The target is ribosomal RNA small subunit methyltransferase G from Parvularculaceae.

Target sequence: MVETPHSLTEFVAAFPVSRETSDKIAAFDALFLDWAARLNLVAKSSVEDRWTRHYLDSAQILPLLPKEAKRIVDLGSGGGFPALFLALIDDHPKRHYFLVESIAKKCAFLREVAIKLDLGNVTIINDRIESRPDLRPADVVTARALAGLSKLLAYALPISSVRTMCIFMKGEKAEEELTAASGQWKMDVTRHPSRTHEAATILEIRNIARAR

Starting binder: MSLEEVVEKAIEKINKSNTFKEYIKAMEEAEESLKNASIEEIRELLDFLDKNKGKYKSGRHLFIYGLLKEKLEKQ

Structure prediction before any mutation:
Amino acid sequence: MVETPHSLTEFVAAFPVSRETSDKIAAFDALFLDWAARLNLVAKSSVEDRWTRHYLDSAQILPLLPKEAKRIVDLGSGGGFPALFLALIDDHPKRHYFLVESIAKKCAFLREVAIKLDLGNVTIINDRIESRPDLRPADVVTARALAGLSKLLAYALPISSVRTMCIFMKGEKAEEELTAASGQWKMDVTRHPSRTHEAATILEIRNIARAR
Amino acid sequence: MSLEEVVEKAIEKINKSNTFKEYIKAMEEAEESLKNASIEEIRELLDFLDKNKGKYKSGRHLFIYGLLKEKLEKQ
């Protein structure tokens, strides 16, 4: 059975955090609501369910991050999910989140959150990921709702090393996408069930290479 | 008014914004002022901003860089 928090209190019950982090989440929620009213940060229909569909959906990724991972690169960061939200709740002293988003107004939102919440562990990169091979090496590559699996793998490969772990958050077509990609890609896949949607799958992918 | 003067005025207004409403309005005005800029004008503006990057101390002016790059990629 999936978890459906509808408030900060219910969120903290599902994903315990410190009081300091809880206060930051409340401040983030206020900023997100203001900006989402004016920008297409997420689907408008999902804003009411944001505690489940965006916040817990993002937070569930945190336990998957390797303890030694320091450089997290997020592809198509949009309204900040998952990586801005992860940066908000992550107390790891040396981890840094690089948020790649090509839309200038979305980057303005991400910057304002980082400034107002004093997030020193975030860099916002207003560029297409294809233009930033200098982000190599990524320890973790994250993405939600940016592109199909084969395209995400193509984006991740130039910034990957032998240690790189990709976390791609997929809907109900995850198996179809894996089958389609297997002809063009070699990869090691681990599937994680989503806490927020029965049909969703979180794909952990390592050792990406082109087939042939 | 030259597009360079338009861009500098937009950056000043964005940097002086104190509220969310002011900031959004300043961004929208910048978009409108630049909506018809040609590819050549966009390239010239990016070069201008790059040559003058020492003038800009806040991160908010980066919206203008992003807007120009976004327009260049769509054309």
């Amino acid at each position: 059975m999936v978890e459906t928090p509808h408030s900060l209190t219910e969120f903290v019950a599902a994903f315990p955090v410190s009081r300091e982090t809880s206060d930051k989440i409340a401040a983030f929620d206020a900023l997100f609501l203001d900006w989402a009213a004016r920008l297409n940060l997420v689907a408008k229909s999902s804003v009411e369910d944001r505690w489940t569909r965006h916040y817990l959906d993002s937070a569930q990724i945190l336990p998957l991050l390797p303890k030694e991972a320091k450089r997290i690169v997020d592809l198509g960061s949009g309204g900040g999910f998952p990586a801005l939200f992860l940066a908000l709740i992550d107390d790891h002293p040396k981890r840094h989140y690089f948020l790649v988003e090509s839309i200038a107004k979305k980057c303005a939102f991400l910057r304002e959150v980082a400034i107002k919440l004093d997030l020193g562990n975030v860099t916002i990169i207003n560029d297409r990921i294809e233009s930033r091979p200098d982000l190599r090496p990524a320890d973790v590559v994250t993405a939600r709702a940016l592109a199909g699996l084969s395209k995400l793998l193509a984006y991740a490969l130039p910034i990957s090393s032998v240690r790189t772990m990709c976390i791609f958050m997929k809907g109900e077509k995850a198996e179809e996408e894996l089958t389609a990609a297997s002809g063009q890609w070699k990869m090691d896949v681990t599937r994680h069930p989503s806490r927020t949607h029965e049909a969703a799958t979180i794909l952990e992918i390592r050792n990406i290479a082109r087939a042939r | 008014m030259s597009l360079e003067e338009v861009v500098e005025k937009a950056i000043e207004k964005i940097n002086k914004s104190n509220t969310f409403k002011e900031y959004i309005k300043a961004m929208e005005e910048a978009e409108e002022s630049l909506k018809n800029a040609s590819i050549e004008e966009i390239r010239e503006l990016l070069d201008f901003l790059d040559k003058n990057k020492g003038k800009y101390k806040s991160g908010r002016h980066l919206f203008i860089y992003g807007l120009l790059k976004e327009k260049l990629e769509k054309q």

All structures and binding outcomes here are computed predictions, not laboratory measurements.

## Round 1: F20L

Phe20, in the binder's second helix, rests against the target's Asp34, Trp35 and Arg38. What happens when F20L trades its ring for a smaller hydrophobic side chain?

The predicted effect is positive, and this design becomes the parent, the best so far and the base for further swaps. Leu20 keeps the same partners, while binder Ile24 now reaches target Leu39. The smaller residue may let the helix settle closer.

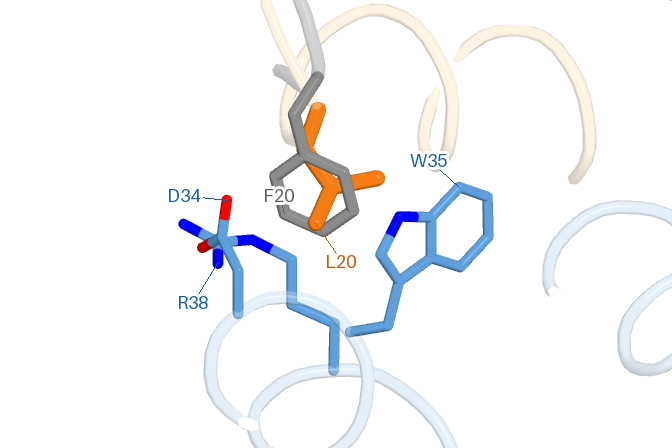
F20L, with the old side chain in gray, the new in orange, and target Asp34, Trp35 and Arg38 in blue. In every panel, a dashed line is a polar contact in that particular model; the description keeps to bonds found in a majority of the models.

## Round 2: M27I

Further along that helix, Met27 lies against the target's Trp35, Lys105 and Ala108. How does the similarly hydrophobic M27I fare?

It scores far below the parent, so Met27 stays. Ile27 touches only Lys105, and added packing between binder Glu31 and that lysine does not compensate. Shorter and branched near the backbone, isoleucine probably lacks the necessary reach.

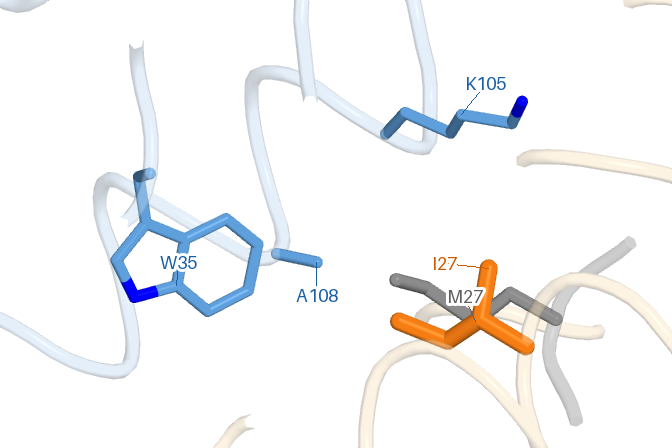
M27I beside target Trp35, Lys105 and Ala108.

## Round 3: E73N

In the binder's fourth helix, Glu73 leans on target Arg128 and forms a salt bridge with it, but also sits near the target's negative Asp127. What does removing the charge with E73N do?

The variant scores above the parent and replaces it. Asn73 still touches Arg128, and binder Glu31 gains packing against target Lys105. Relief from repulsion by Asp127 may outweigh the lost salt bridge.

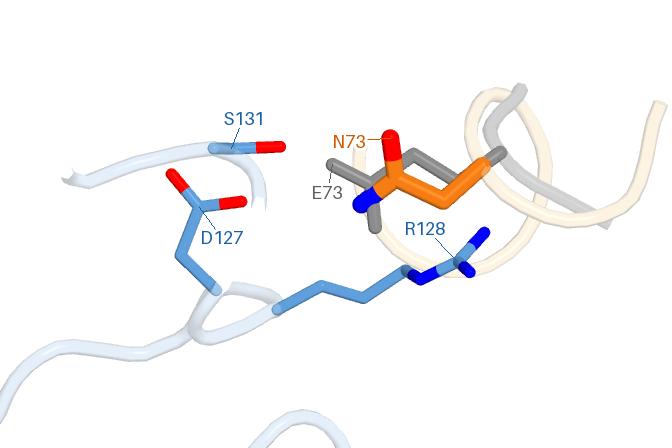
E73N with target Asp127, Arg128 and Ser131.

## Round 4: E70Y

One turn back, binder Glu70 contacts target Ile103 and hydrogen-bonds to the backbone of Ala104. What follows when E70Y puts an aromatic ring there?

The predicted effect is strongly negative, and the swap is dropped. The binder can no longer be placed reliably, so its contacts are unknown. Tyrosine plausibly cannot reproduce the carboxylate's hydrogen bond in the space available.

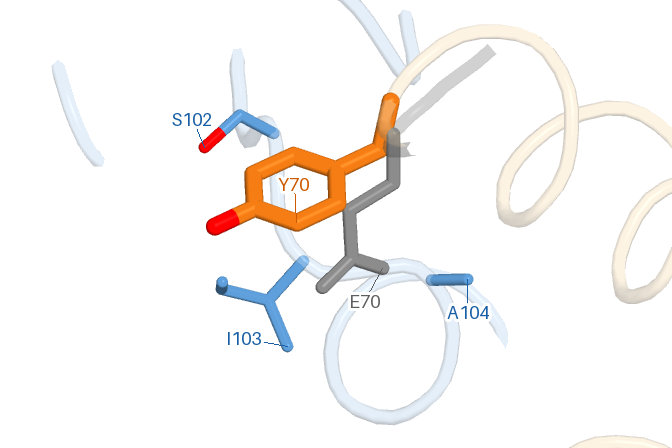
E70Y laid onto the parent's pose, near target Ser102, Ile103 and Ala104.

## Round 5: Y23W

Tyr23, in the binder's second helix, meets the target's Trp35 and Glu112. How does the larger ring of Y23W compare?

It scores below the parent and is set aside. Trp23 keeps both partners, but binder Arg60 loses its salt bridge to Glu112, and binder Glu31 its packing against target Lys105. The extra bulk may nudge other parts of the interface out of position.

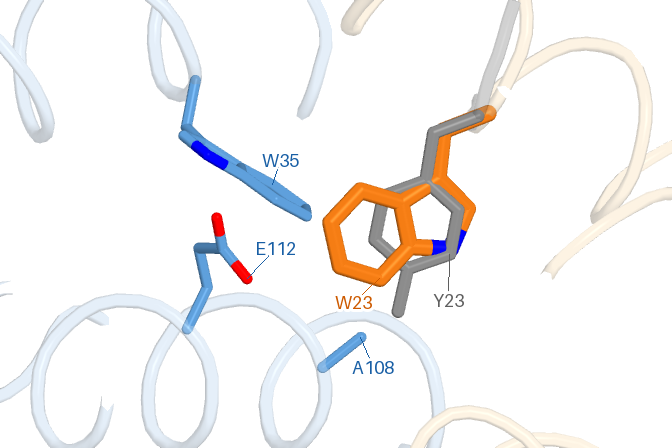
Y23W among target Trp35, Ala108 and Glu112.

## Round 6: F63D

From the binder's fourth helix, Phe63 covers the target's Ala104 and Lys105. What comes of F63D, which puts a negative charge near that lysine?

The design falls far below the parent, with no dependable binding arrangement, and Phe63 is retained. The ring probably works by burying the alanine and the lysine's hydrocarbon stem, which a short, charged aspartate cannot do.

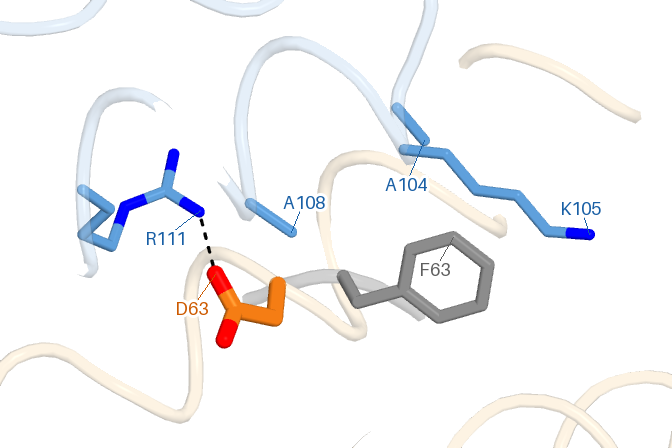
F63D with target Ala104, Lys105, Ala108 and Arg111.

## Round 7: Y23D

Consider binder Tyr23 again, against target Trp35 and Glu112. What if Y23D makes it small and acidic?

The predicted effect is sharply negative, and the parent stands. The binder's placement becomes uncertain. Aspartate likely leaves Trp35 less covered while bringing a like charge toward Glu112.

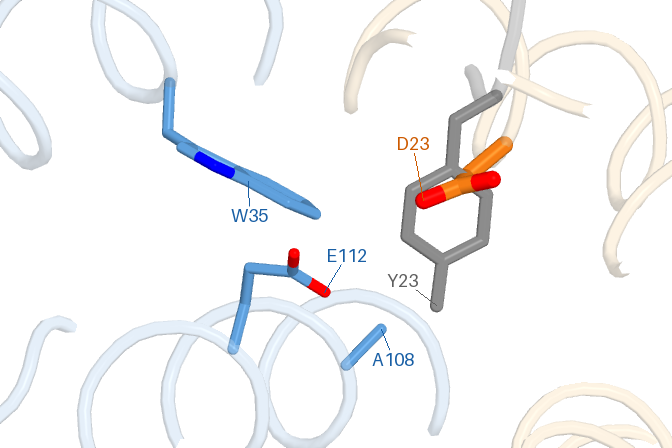
Y23D superimposed on the parent's pose, with target Trp35, Ala108 and Glu112.

## Round 8: Y23F

Y23F removes only the hydroxyl from binder Tyr23. How much does that group matter beside target Trp35 and Glu112?

The variant scores about level with the parent, which keeps its tyrosine. Phe23 touches the same residues, suggesting that the ring does the work and the hydroxyl adds little.

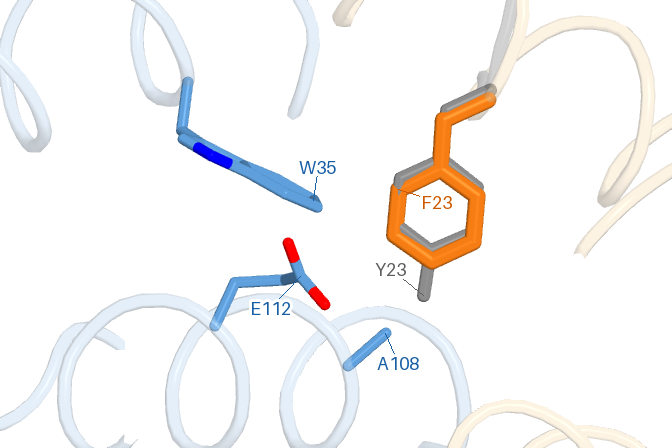
Y23F next to target Trp35, Ala108 and Glu112.

## Round 9: N73F

Binder Asn73 rests on target Arg128, and aromatic rings can stack against arginine. Where does N73F land?

It lands far below the parent, so Asn73 remains. No trustworthy arrangement emerges to show whether stacking occurs. A bulky nonpolar ring may simply be a poor match for this charged patch.

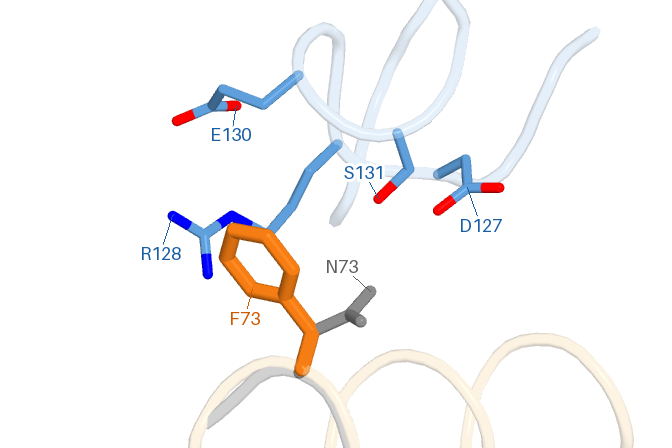
N73F placed on the parent's pose, near target Asp127, Arg128, Glu130 and Ser131.

## Round 10: M27L

Binder Met27 spans the target's Trp35, Lys105 and Ala108. Leucine branches further from the backbone than isoleucine does, so what should we expect of M27L?

The predicted effect is again strongly negative, and methionine stays. Leu27 only grazes Lys105 and Ala108 and misses Trp35. Both branched replacements lose the tryptophan, which suggests that methionine's length and flexibility matter here.

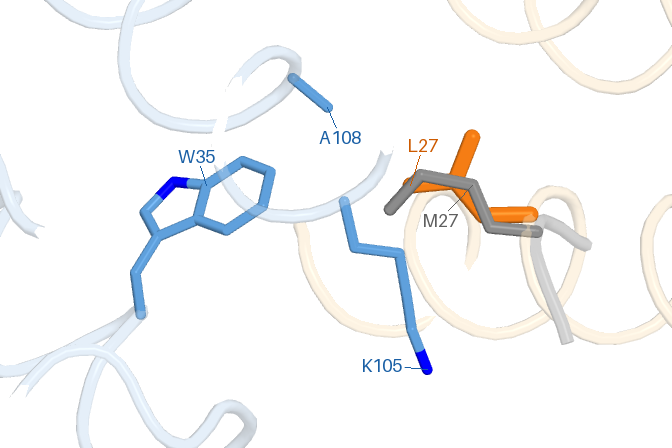
M27L alongside target Trp35, Lys105 and Ala108.

## Round 11: K69W

Lys69, in the binder's fourth helix, hydrogen-bonds to the backbone of target Asn126 and pairs with the charge of Asp127. What does a broad ring do in its place, in K69W?

This swap scores far below the parent and is discarded. Trp69 finds no lasting partner, binder Met27 loses target Lys105, and binder Asn73 loses target Arg128. The lysine's charged tip probably anchors this end of the helix.

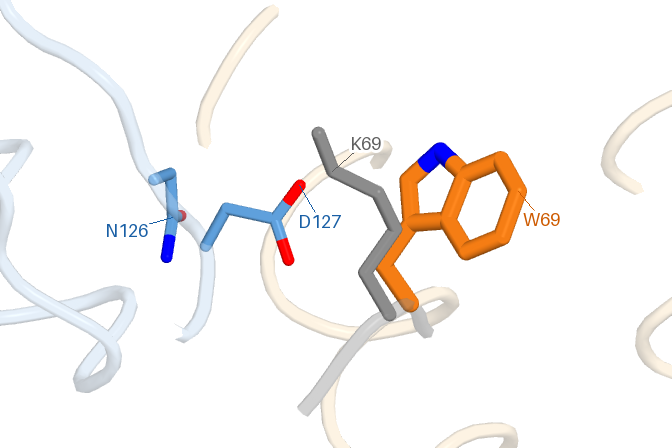
K69W with target Asn126 and Asp127.

## Round 12: L20E

Binder Leu20 sits against the target's Asp34, Trp35 and Arg38. With both charges nearby, which way does L20E go?

The predicted effect is large and negative, so leucine is kept. Glu20 makes no consistent contact and the binder shifts, separating its Ile24 from target Leu39 and undoing the packing of its Glu31 on target Lys105. Burying a carboxylate beside Asp34 and Trp35 likely costs more than Arg38 could repay.

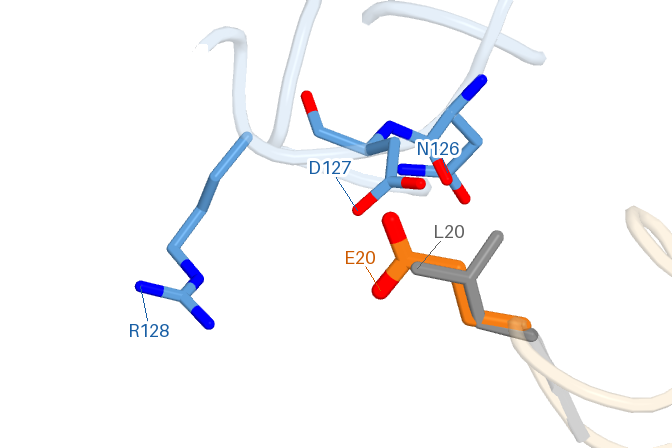
L20E, with the parent laid onto the variant's pose and target Asp127, Arg128 and Asn126 drawn.

## Round 13: I24T

Ile24, in the binder's second helix, nestles against target Trp35, Arg38 and Leu39. How does I24T do, keeping the branch in a smaller, more polar residue?

It scores far below the parent and is not carried forward. The complex is too uncertain for contacts to be read, but threonine presumably offers too little hydrophobic surface for Trp35 and Leu39.

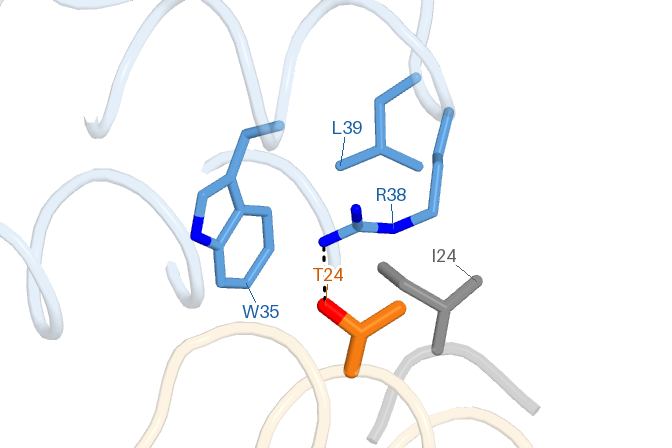
I24T near target Trp35, Arg38 and Leu39.

## Round 14: Y23V

Y23V puts a compact hydrophobic residue where binder Tyr23 meets target Trp35 and Glu112. What is the result?

A strongly negative predicted effect leaves the parent unchanged. Val23 has no stable hold on the target. Binder Leu20 exchanges target Asp34 and Arg38 for Ala108, Phe109 and Glu112, and binder Ile24 also loses Arg38. The helix seems to rearrange around the gap left by the ring.

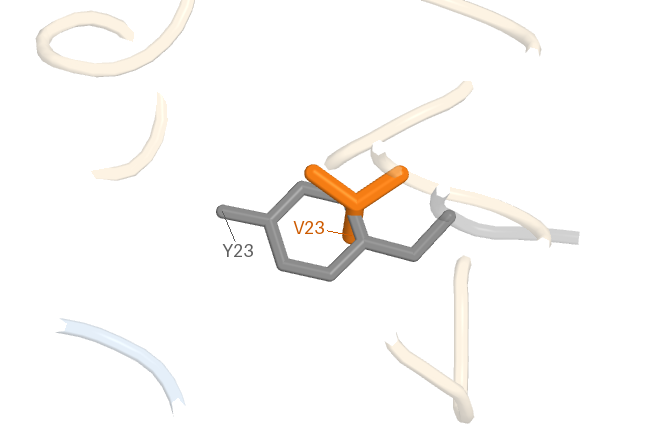
Y23V, with the parent laid onto the variant's pose and no target residue close enough to draw.

## Round 15: Y65P

Tyr65 lies in the binder's fourth helix and has no persistent contact with the target. What happens when Y65P introduces a proline?

The variant scores above the parent, and the swap is kept. Pro65 has no regular target partner either. Binder Arg60 now sits near the like-charged target Lys116, while binder Ile24 and Glu31 lose their packing against target Arg38 and Lys105, respectively. These contacts do not explain the gain, and proline usually strains a helix.

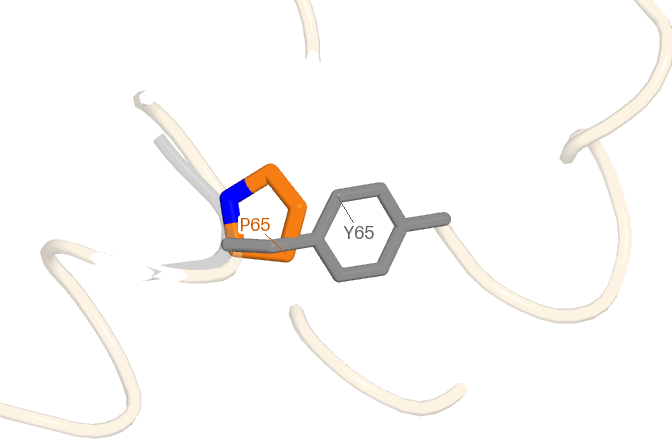
Y65P, with no target residue near enough to be shown.

## What the predictions favor

The best design carries F20L+E73N+Y65P. It scores far above the starting binder, and its interface is predicted with confidence.

Final binder: MSLEEVVEKAIEKINKSNTLKEYIKAMEEAEESLKNASIEEIRELLDFLDKNKGKYKSGRHLFIPGLLKEKLNKQ

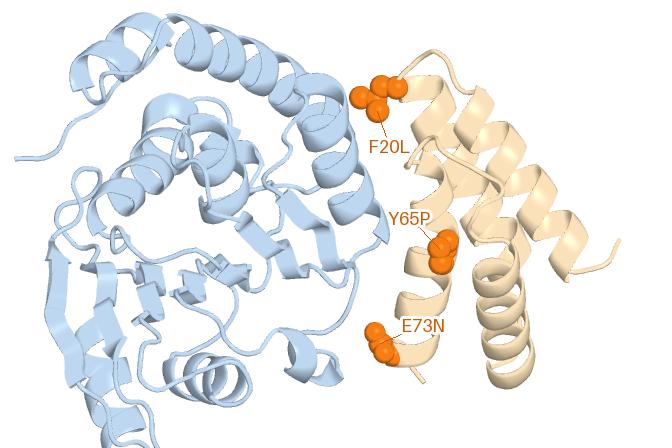
The final complex, with the target in pale blue, the binder in pale orange and the side chains of F20L+E73N+Y65P as orange spheres.

So what does this target want? On the binder's second helix, the predictions favor well-fitted hydrophobic cover for target Trp35: leucine at 20, tyrosine or phenylalanine at 23, isoleucine at 24 and long, unbranched methionine at 27.

On the fourth helix, they favor Phe63 over target Ala104 and Lys105, with Lys69 and Glu70 hydrogen-bonding to the target backbone at Asn126 and Ala104. A small, neutral, polar residue suits position 73, beside target Arg128. The final model also has salt bridges from binder Glu31 and Arg60 to target Lys105 and Glu112, and binder Leu62 against target Arg111, though no swap tests these directly. Proline is favored at 65 for reasons that remain unclear.

The predictions argue against acidic residues at 20, 23 and 63, threonine at 24, branched side chains at 27, and bulky rings at 69, 70 and 73. At 23, a larger ring carries a cost, and losing the ring costs far more.